Scientist: The site on phosphocarrier protein HPr sets a hydrophobic helical patch beside histidines and charged side chains, so a binder has to cover greasy surface while accommodating polar groups. Our candidate is an 89-residue minibinder.

The target sequence is: MPPISRTVRIGSAHGLHARPAKLFAQAAKDAGIPITIAKDAGSPVNAASILGVIALGIEQGDYVTLTADGDGAESTLDTLAELLTTDHDAEA

The starting binder is: SPEVRKLRADIALIERIIAKNKRQAKRAEATYQRLVVENAAKDGGKDPEMQKAVRRARRYVDRLADDKKIYHEIKDDLEAKLAAAEARQ

Co-folded model of the target and the binder:
């Protein structure tokens, strides 16, 4: 089964800063399959690496491309895309 | 060794991230203090939009402080791994 990719727009008002990046990297690690994330047309990094994800410098409204390779890749990308498109900085 | 070189590169990277966070926090604090003063000067601090702006600015200051804690946890973990790797040499 070939790897699949999905491009999403970042929803968090302050981008993929430490807390959203930690949530994302943990979810990517928990998926148990190889996953990468790339900012715009940049080089992909290991999505399970919190430091690698933070270092991308992803800001609100940036586009990122997720690539997942393995069993359950579609449902994994659904979960990760939802994390990325949710505004974790929204508050009353 | 390749392990040690990667750990040193990662430590340098998290240090740059911490430095950026420090600059952001300083700017965020200045913005918050400015809004506190402006809110006090307008309608005796009763303008709802100014009150909302003050709360938003305060939340952002607090969020950057929380980010700082996470970045330091990452750095501490990397430094521990580097010390262990160097001890094995």

Colleague: Every structure and outcome here reflects a computed picture of the interface, with nothing measured at the bench. Each trial alters the working design, meaning the best binder so far.

Scientist: In helix 1, binder I17 rests against target I54 and A55. Suppose I17A is introduced. What happens to binding?

Colleague: It is predicted to weaken. Alanine only grazes target I54 and loses A55. A salt bridge appears between binder K20 and target E59, but it apparently cannot make up for the missing hydrophobic packing.

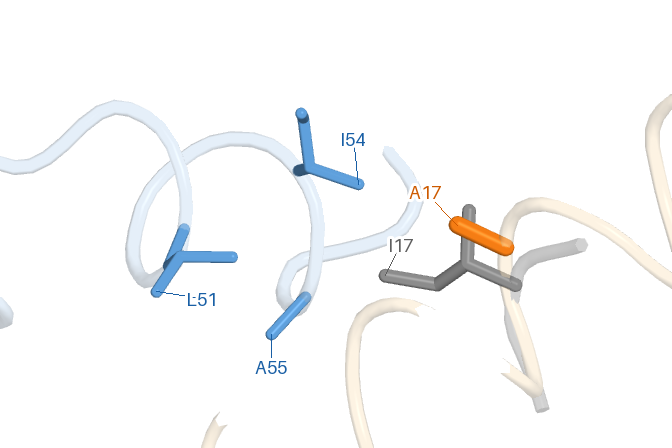
Binder I17A beside target L51, I54 and A55, with the old side chain in gray, the new one in orange and target residues in blue. In every panel, a dashed line is a polar contact in that particular model; the text goes by what most predictions agree on, which may be fewer bonds.

Scientist: What is the expected effect of I17W, a much larger side chain facing that same pair?

Colleague: It is expected to diminish binding greatly. Tryptophan keeps target I54 but loses A55, and binder I14 comes away from target L51. The ring is probably too bulky to let the helix sit properly.

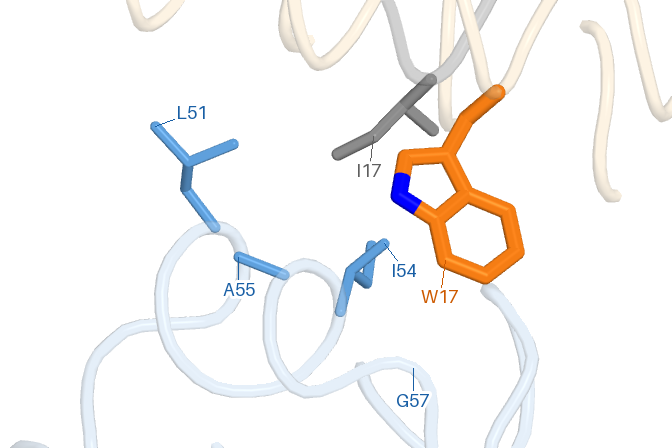
Binder I17W with target L51, I54, A55 and G57.

Scientist: Does I17G, removing that side chain altogether, make a better binder?

Colleague: No, the prediction is a worse one. Glycine makes no lasting contact with the target, and it may also loosen the helix. With smaller and larger residues both falling short, isoleucine seems well sized for this spot, and it stays.

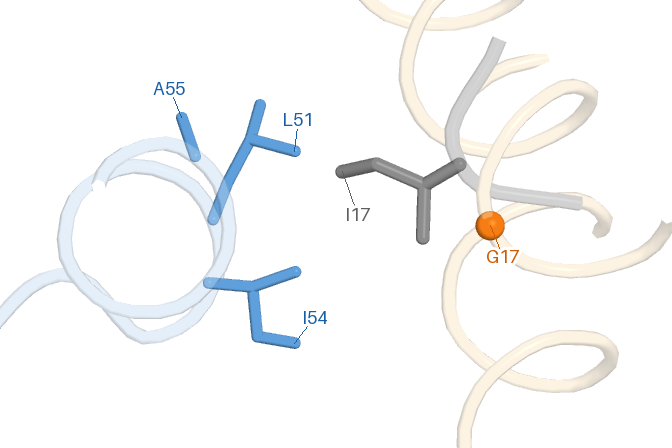
Binder I17G with target L51, I54 and A55.

Scientist: In helix 2, binder D67 hydrogen-bonds to target H17 and lies against both H17 and A18. Is D67T expected to enhance or reduce affinity?

Colleague: It is expected to do neither. Threonine keeps only the contact with target A18, which suggests that the hydrogen bond adds little net benefit. D67 is retained.

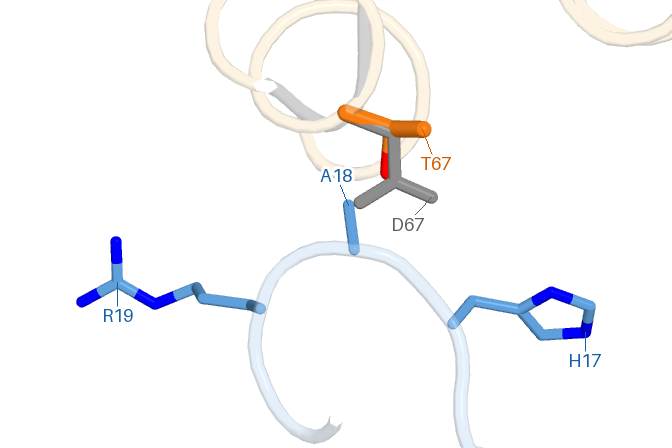
Binder D67T with target H17, A18 and R19.

Scientist: Binder R59, also in helix 2, leans on E91 in a target loop. Help me understand how R59M affects recognition.

Colleague: Predicted recognition looks essentially the same. Methionine also lies against target E91, so a long side chain may be enough there, charged or not. The working design keeps R59.

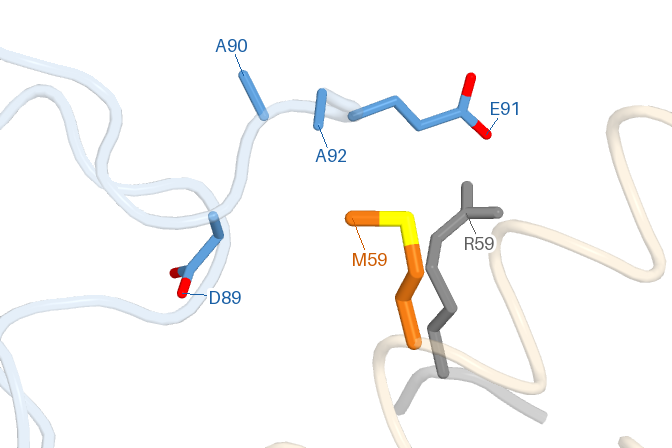
Binder R59M with target D89, A90, E91 and A92.

Scientist: Back in helix 1, binder L13 nestles against target L51 and A55. How would L13Y change engagement?

Colleague: It weakens the modelled engagement. Tyrosine still reaches both partners, but binder I14 loses target L51, while binder I17 and Y71 lose target I54. The larger ring may prop the neighbouring surfaces apart.

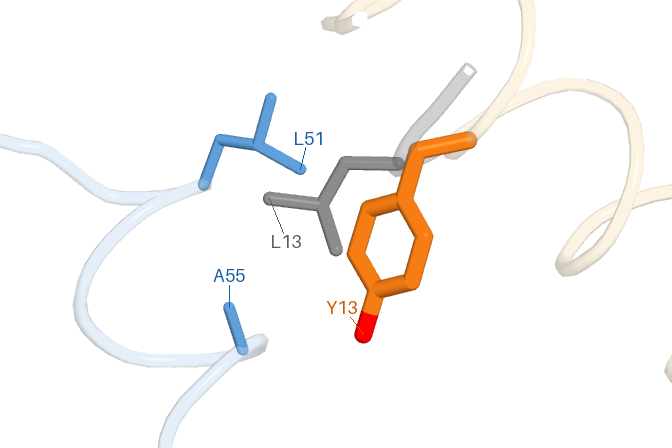
Binder L13Y with target L51 and A55.

Scientist: Binder R63 in helix 2 touches the target loop residues H14, H17 and D89. It hydrogen-bonds to H14 and the D89 backbone, and forms a salt bridge with D89. Suppose R63H goes in. What happens?

Colleague: Probably little change in predicted binding, so arginine stays. Histidine merely rests against target D89. The arginine's polar network may be worth less than it looks, since such groups give up favourable contacts with water in order to pair.

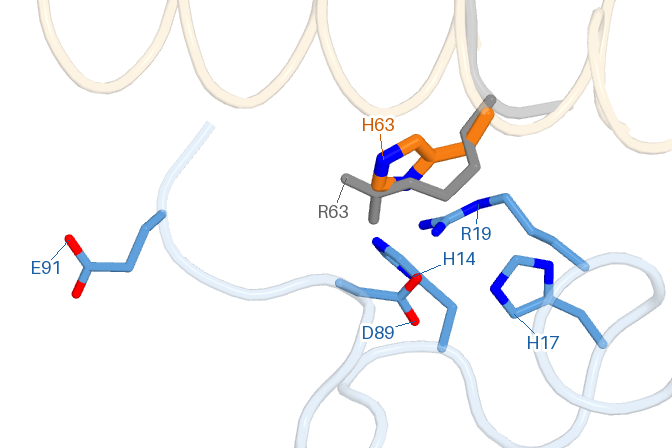
Binder R63H with target H14, H17, R19, D89 and E91.

Scientist: Return to binder D67, against target H17 and A18. In short, what should D67G do?

Colleague: It is expected to have no real effect on binding. Glycine just brushes target A18, while binder I70 picks up target K22. As with threonine, the aspartate looks dispensable, but the substitution offers nothing to carry forward.

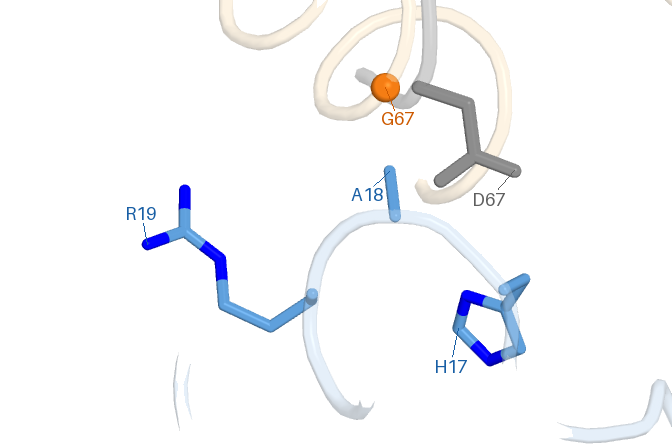
Binder D67G with target H17, A18 and R19.

Scientist: Does L13P, replacing the binder leucine that covers target L51 and A55, make a better binder?

Colleague: No, it is predicted to make a worse one. Proline loses target L51 and scarcely reaches A55. It also lacks the backbone NH that a helix uses for hydrogen bonding, so both lost packing and helix strain are plausible causes. Leucine stays, apparently fitting better than either replacement.

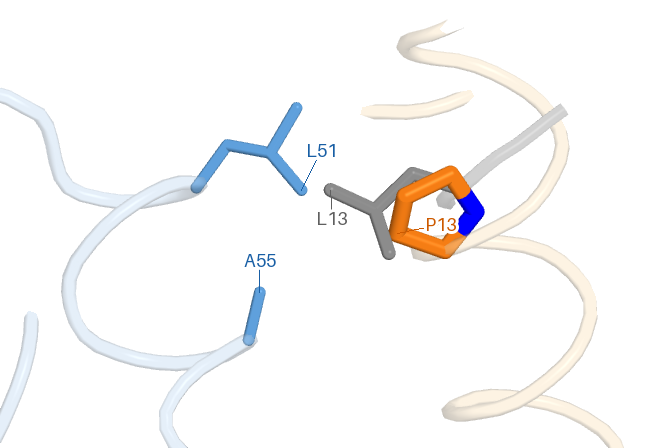
Binder L13P with target L51 and A55.

Scientist: Take binder R63 again, with its links to target H14, H17 and D89. Is R63Y expected to be affinity-enhancing or affinity-reducing?

Colleague: Neither is expected, and the working design stands. Tyrosine lies against both target histidines, without the hydrogen bonds or the salt bridge. Packing can apparently stand in for those polar links.

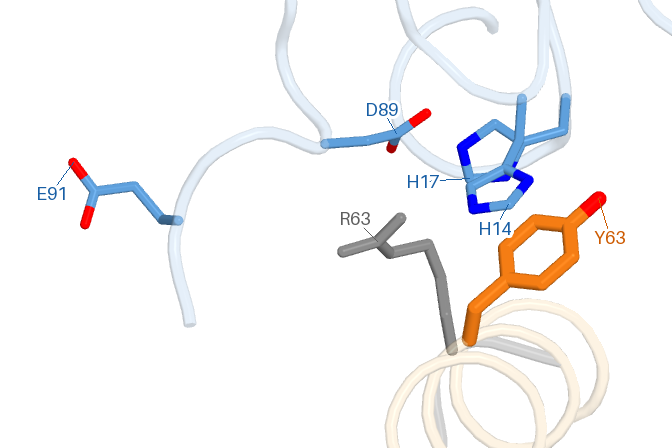
Binder R63Y with target H14, H17, D89 and E91.

Scientist: Binder Y71 in helix 2 presses on target A18 and I54. I wonder what Y71H does to recognition.

Colleague: Predicted recognition improves, and Y71H enters the working design. Histidine only skims target A18 and I54, while binder I70 gains contact with target K22. A smaller ring may let the helix settle more comfortably, though the contacts alone don't explain the gain, since that I70 contact also appears in variants that fare worse.

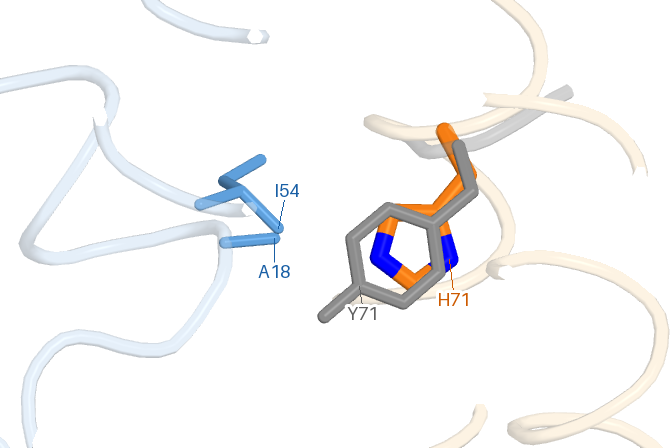
Binder Y71H with target A18 and I54.

Scientist: A turn further along, binder I74 sits against target I50. How would I74Y change engagement, with H71 in place?

Colleague: It sharply weakens the computed engagement. Tyrosine touches target I50 and L51, but the working design's salt bridge from binder E73 to target K22 disappears. Making room for the ring probably shifts this part of the helix.

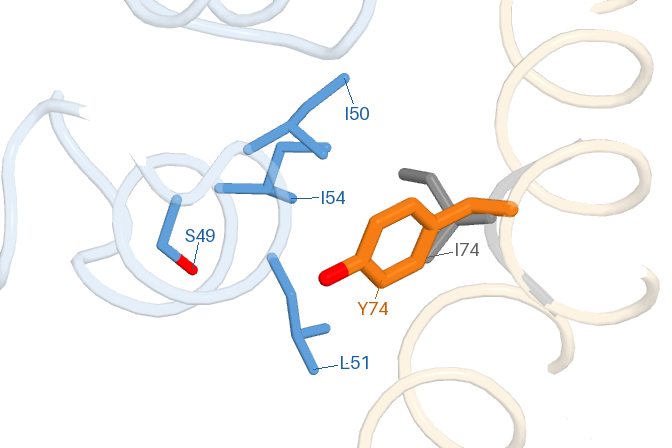
Binder I74Y with target S49, I50, L51 and I54.

Scientist: Suppose I74W replaces that same contact with target I50. What happens to binding?

Colleague: It is predicted to weaken. Tryptophan spreads over target A18, I50, L51 and I54, yet binder I70 and E73 both lose target K22, and binder R63 loses target H17. Both aromatics seem to gain local contact at their neighbours' expense, so I74 stays.

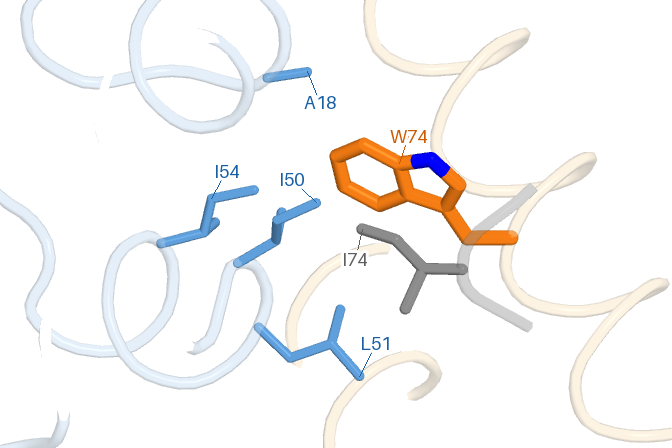
Binder I74W with target A18, I50, L51 and I54.

Scientist: Binder V37 in helix 1 has no persistent contact with the target. What is the expected effect of V37A?

Colleague: No appreciable effect on binding is expected. Alanine makes no contact either, presumably because the position lies away from the interface. Valine remains.

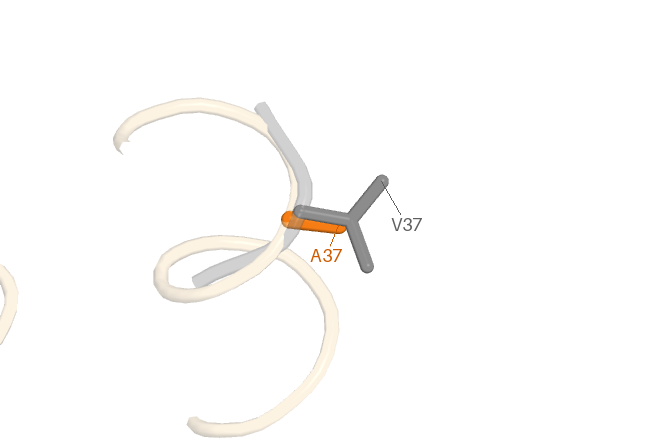
Binder V37A, with no target residue near enough to be drawn.

Scientist: Binder I14 in helix 1 touches target L51. Does I14H make a better binder?

Colleague: No, it is predicted to be about the same, so I14 stays. The new histidine still meets target L51. Elsewhere, binder R63 leaves target H14 and H17 and hydrogen-bonds to the backbone of target H88, while binder D67 bonds to the target backbone at A18 and R19. Those changes may roughly cancel.

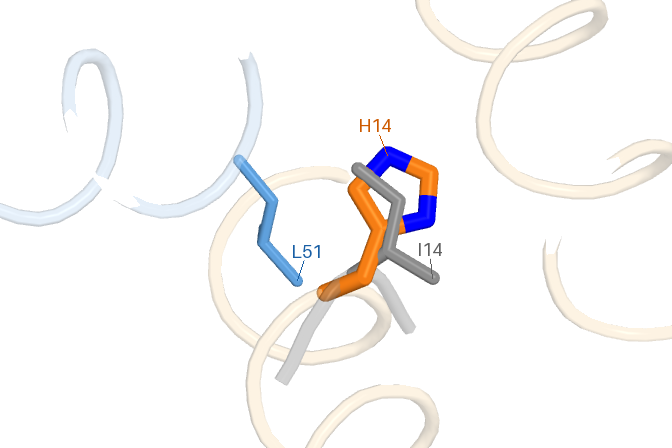
Binder I14H with target L51.

Scientist: In the current working design, binder R63 simply lies against target H14 and H17. Is R63N expected to enhance or reduce affinity?

Colleague: It is expected to enhance it, and R63N is carried forward. Asparagine hydrogen-bonds to target H14 and D89 and rests on H17. Binder R55 also gains a salt bridge with target E91, and binder D67 a hydrogen bond to the backbone of target R19. A compact, neutral residue may fit here more easily than a long arginine or a ring.

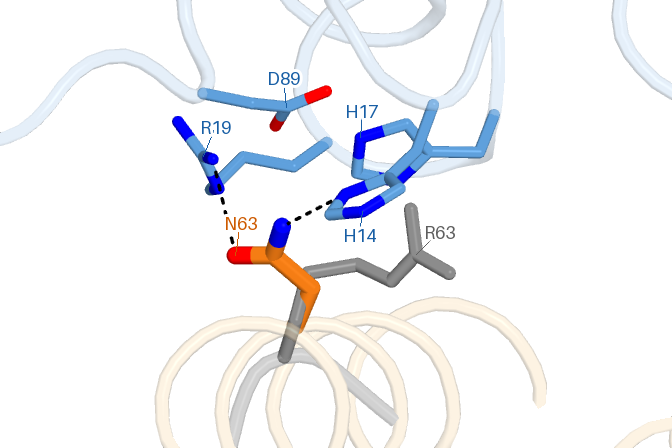
Binder R63N with target H14, H17, R19 and D89.

Scientist: With binder N63 now bonded to target H14 and D89 and touching H17, how does N63L affect recognition?

Colleague: Recognition improves in the prediction, and L63 joins the working design. Leucine lies against target H14 and H17, while the asparagine's hydrogen bonds and binder R55's salt bridge go. The two side chains are similar in shape, so covering the histidines with a nonpolar surface seems to pay more than hydrogen bonding here. Histidine and tyrosine may have less suitable shapes, although those trials precede Y71H.

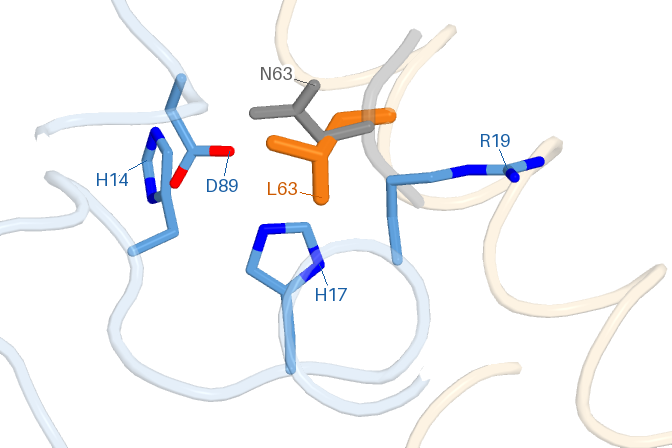
Binder N63L with target H14, H17, R19 and D89.

Scientist: Binder I70 in helix 2 is tucked against target A18, R19 and K22. How would I70F change engagement?

Colleague: It greatly weakens predicted engagement. Phenylalanine keeps target A18 and K22 but trades R19 for I50 and I54. Binder I17 gains target A55, yet binder I74 loses target I50, and both the E73 salt bridge and the D67 bond to the target backbone break. The ring probably crowds the space its neighbours need, so I70 stays.

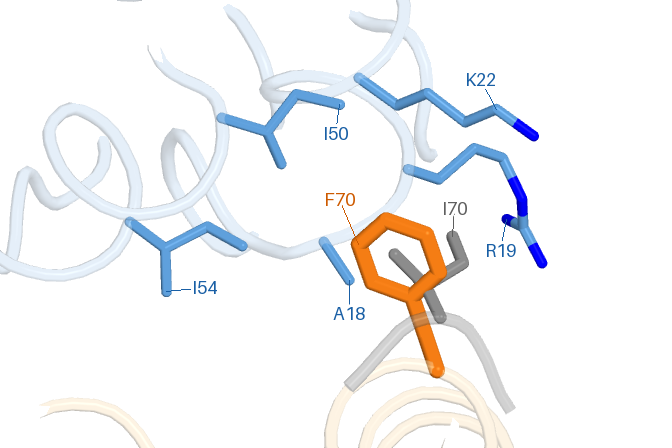
Binder I70F with target A18, R19, K22, I50 and I54.

Scientist: Binder K68 is in helix 2 as well, without a regular partner on the target. Suppose K68G is introduced. What follows?

Colleague: Predicted binding hardly changes. Glycine has no partner either, and any cost to helix stability doesn't show in this outcome. K68 is kept.

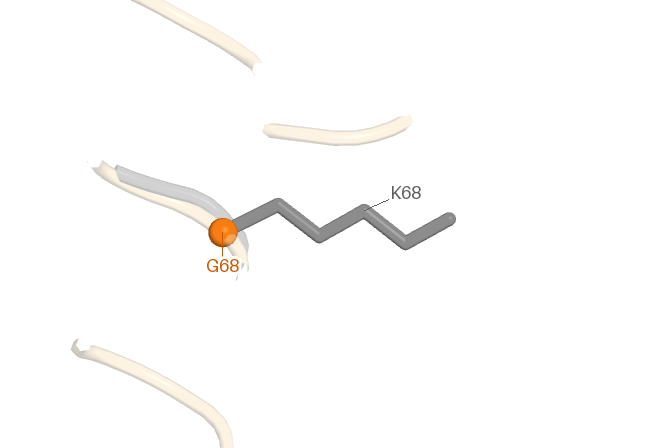
Binder K68G, with no target residue near enough to be drawn.

Scientist: Which design comes out best overall?

Colleague: The one carrying R63L+Y71H relative to the start. It is predicted to bind far better than the starting binder, and its interface is modelled with confidence.

Its sequence is: SPEVRKLRADIALIERIIAKNKRQAKRAEATYQRLVVENAAKDGGKDPEMQKAVRRARRYVDLLADDKKIHHEIKDDLEAKLAAAEARQ

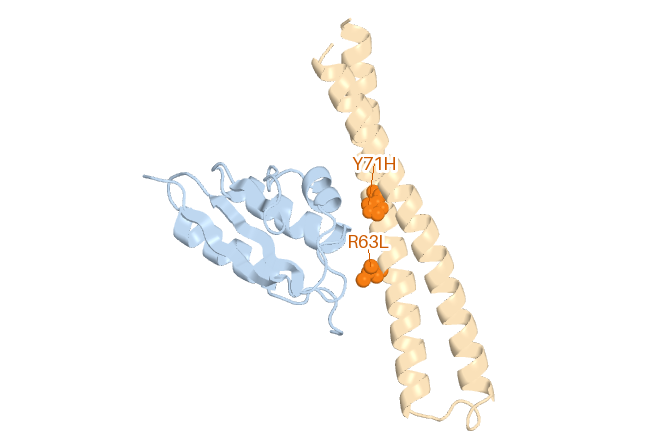
The whole final complex, with the target in pale blue, the binder in pale orange and the side chains changed by R63L+Y71H as orange spheres.

Scientist: So what does this target want from a binder?

Colleague: The predictions favor medium-sized, branched hydrophobic side chains along both binder helices. In helix 1, L13 covers target L51 and A55, and I17 covers target I54, with binder D10 and the more tolerant I14 also meeting target L51. In helix 2, I70 sits on target A18, R19 and K22, and I74 on target I50. Leucine is the favored residue among those tried at binder position 63, against target H14 and H17, and histidine is preferred to tyrosine at binder position 71.

Around that core, binder R59, D66 and E73 form modelled salt bridges with target E91, R19 and K22, respectively. D66 and E73 are never varied, and binder R59 and D67 can be replaced in the starting design at little predicted cost, so a polar contact is not automatically an important one.

The predictions argue against aromatic rings at binder positions 13, 17, 70 and 74, against shrinking position 17, and against proline at 13. They favor a side chain that fills its own space and leaves its neighbours seated over one that simply touches more of the target.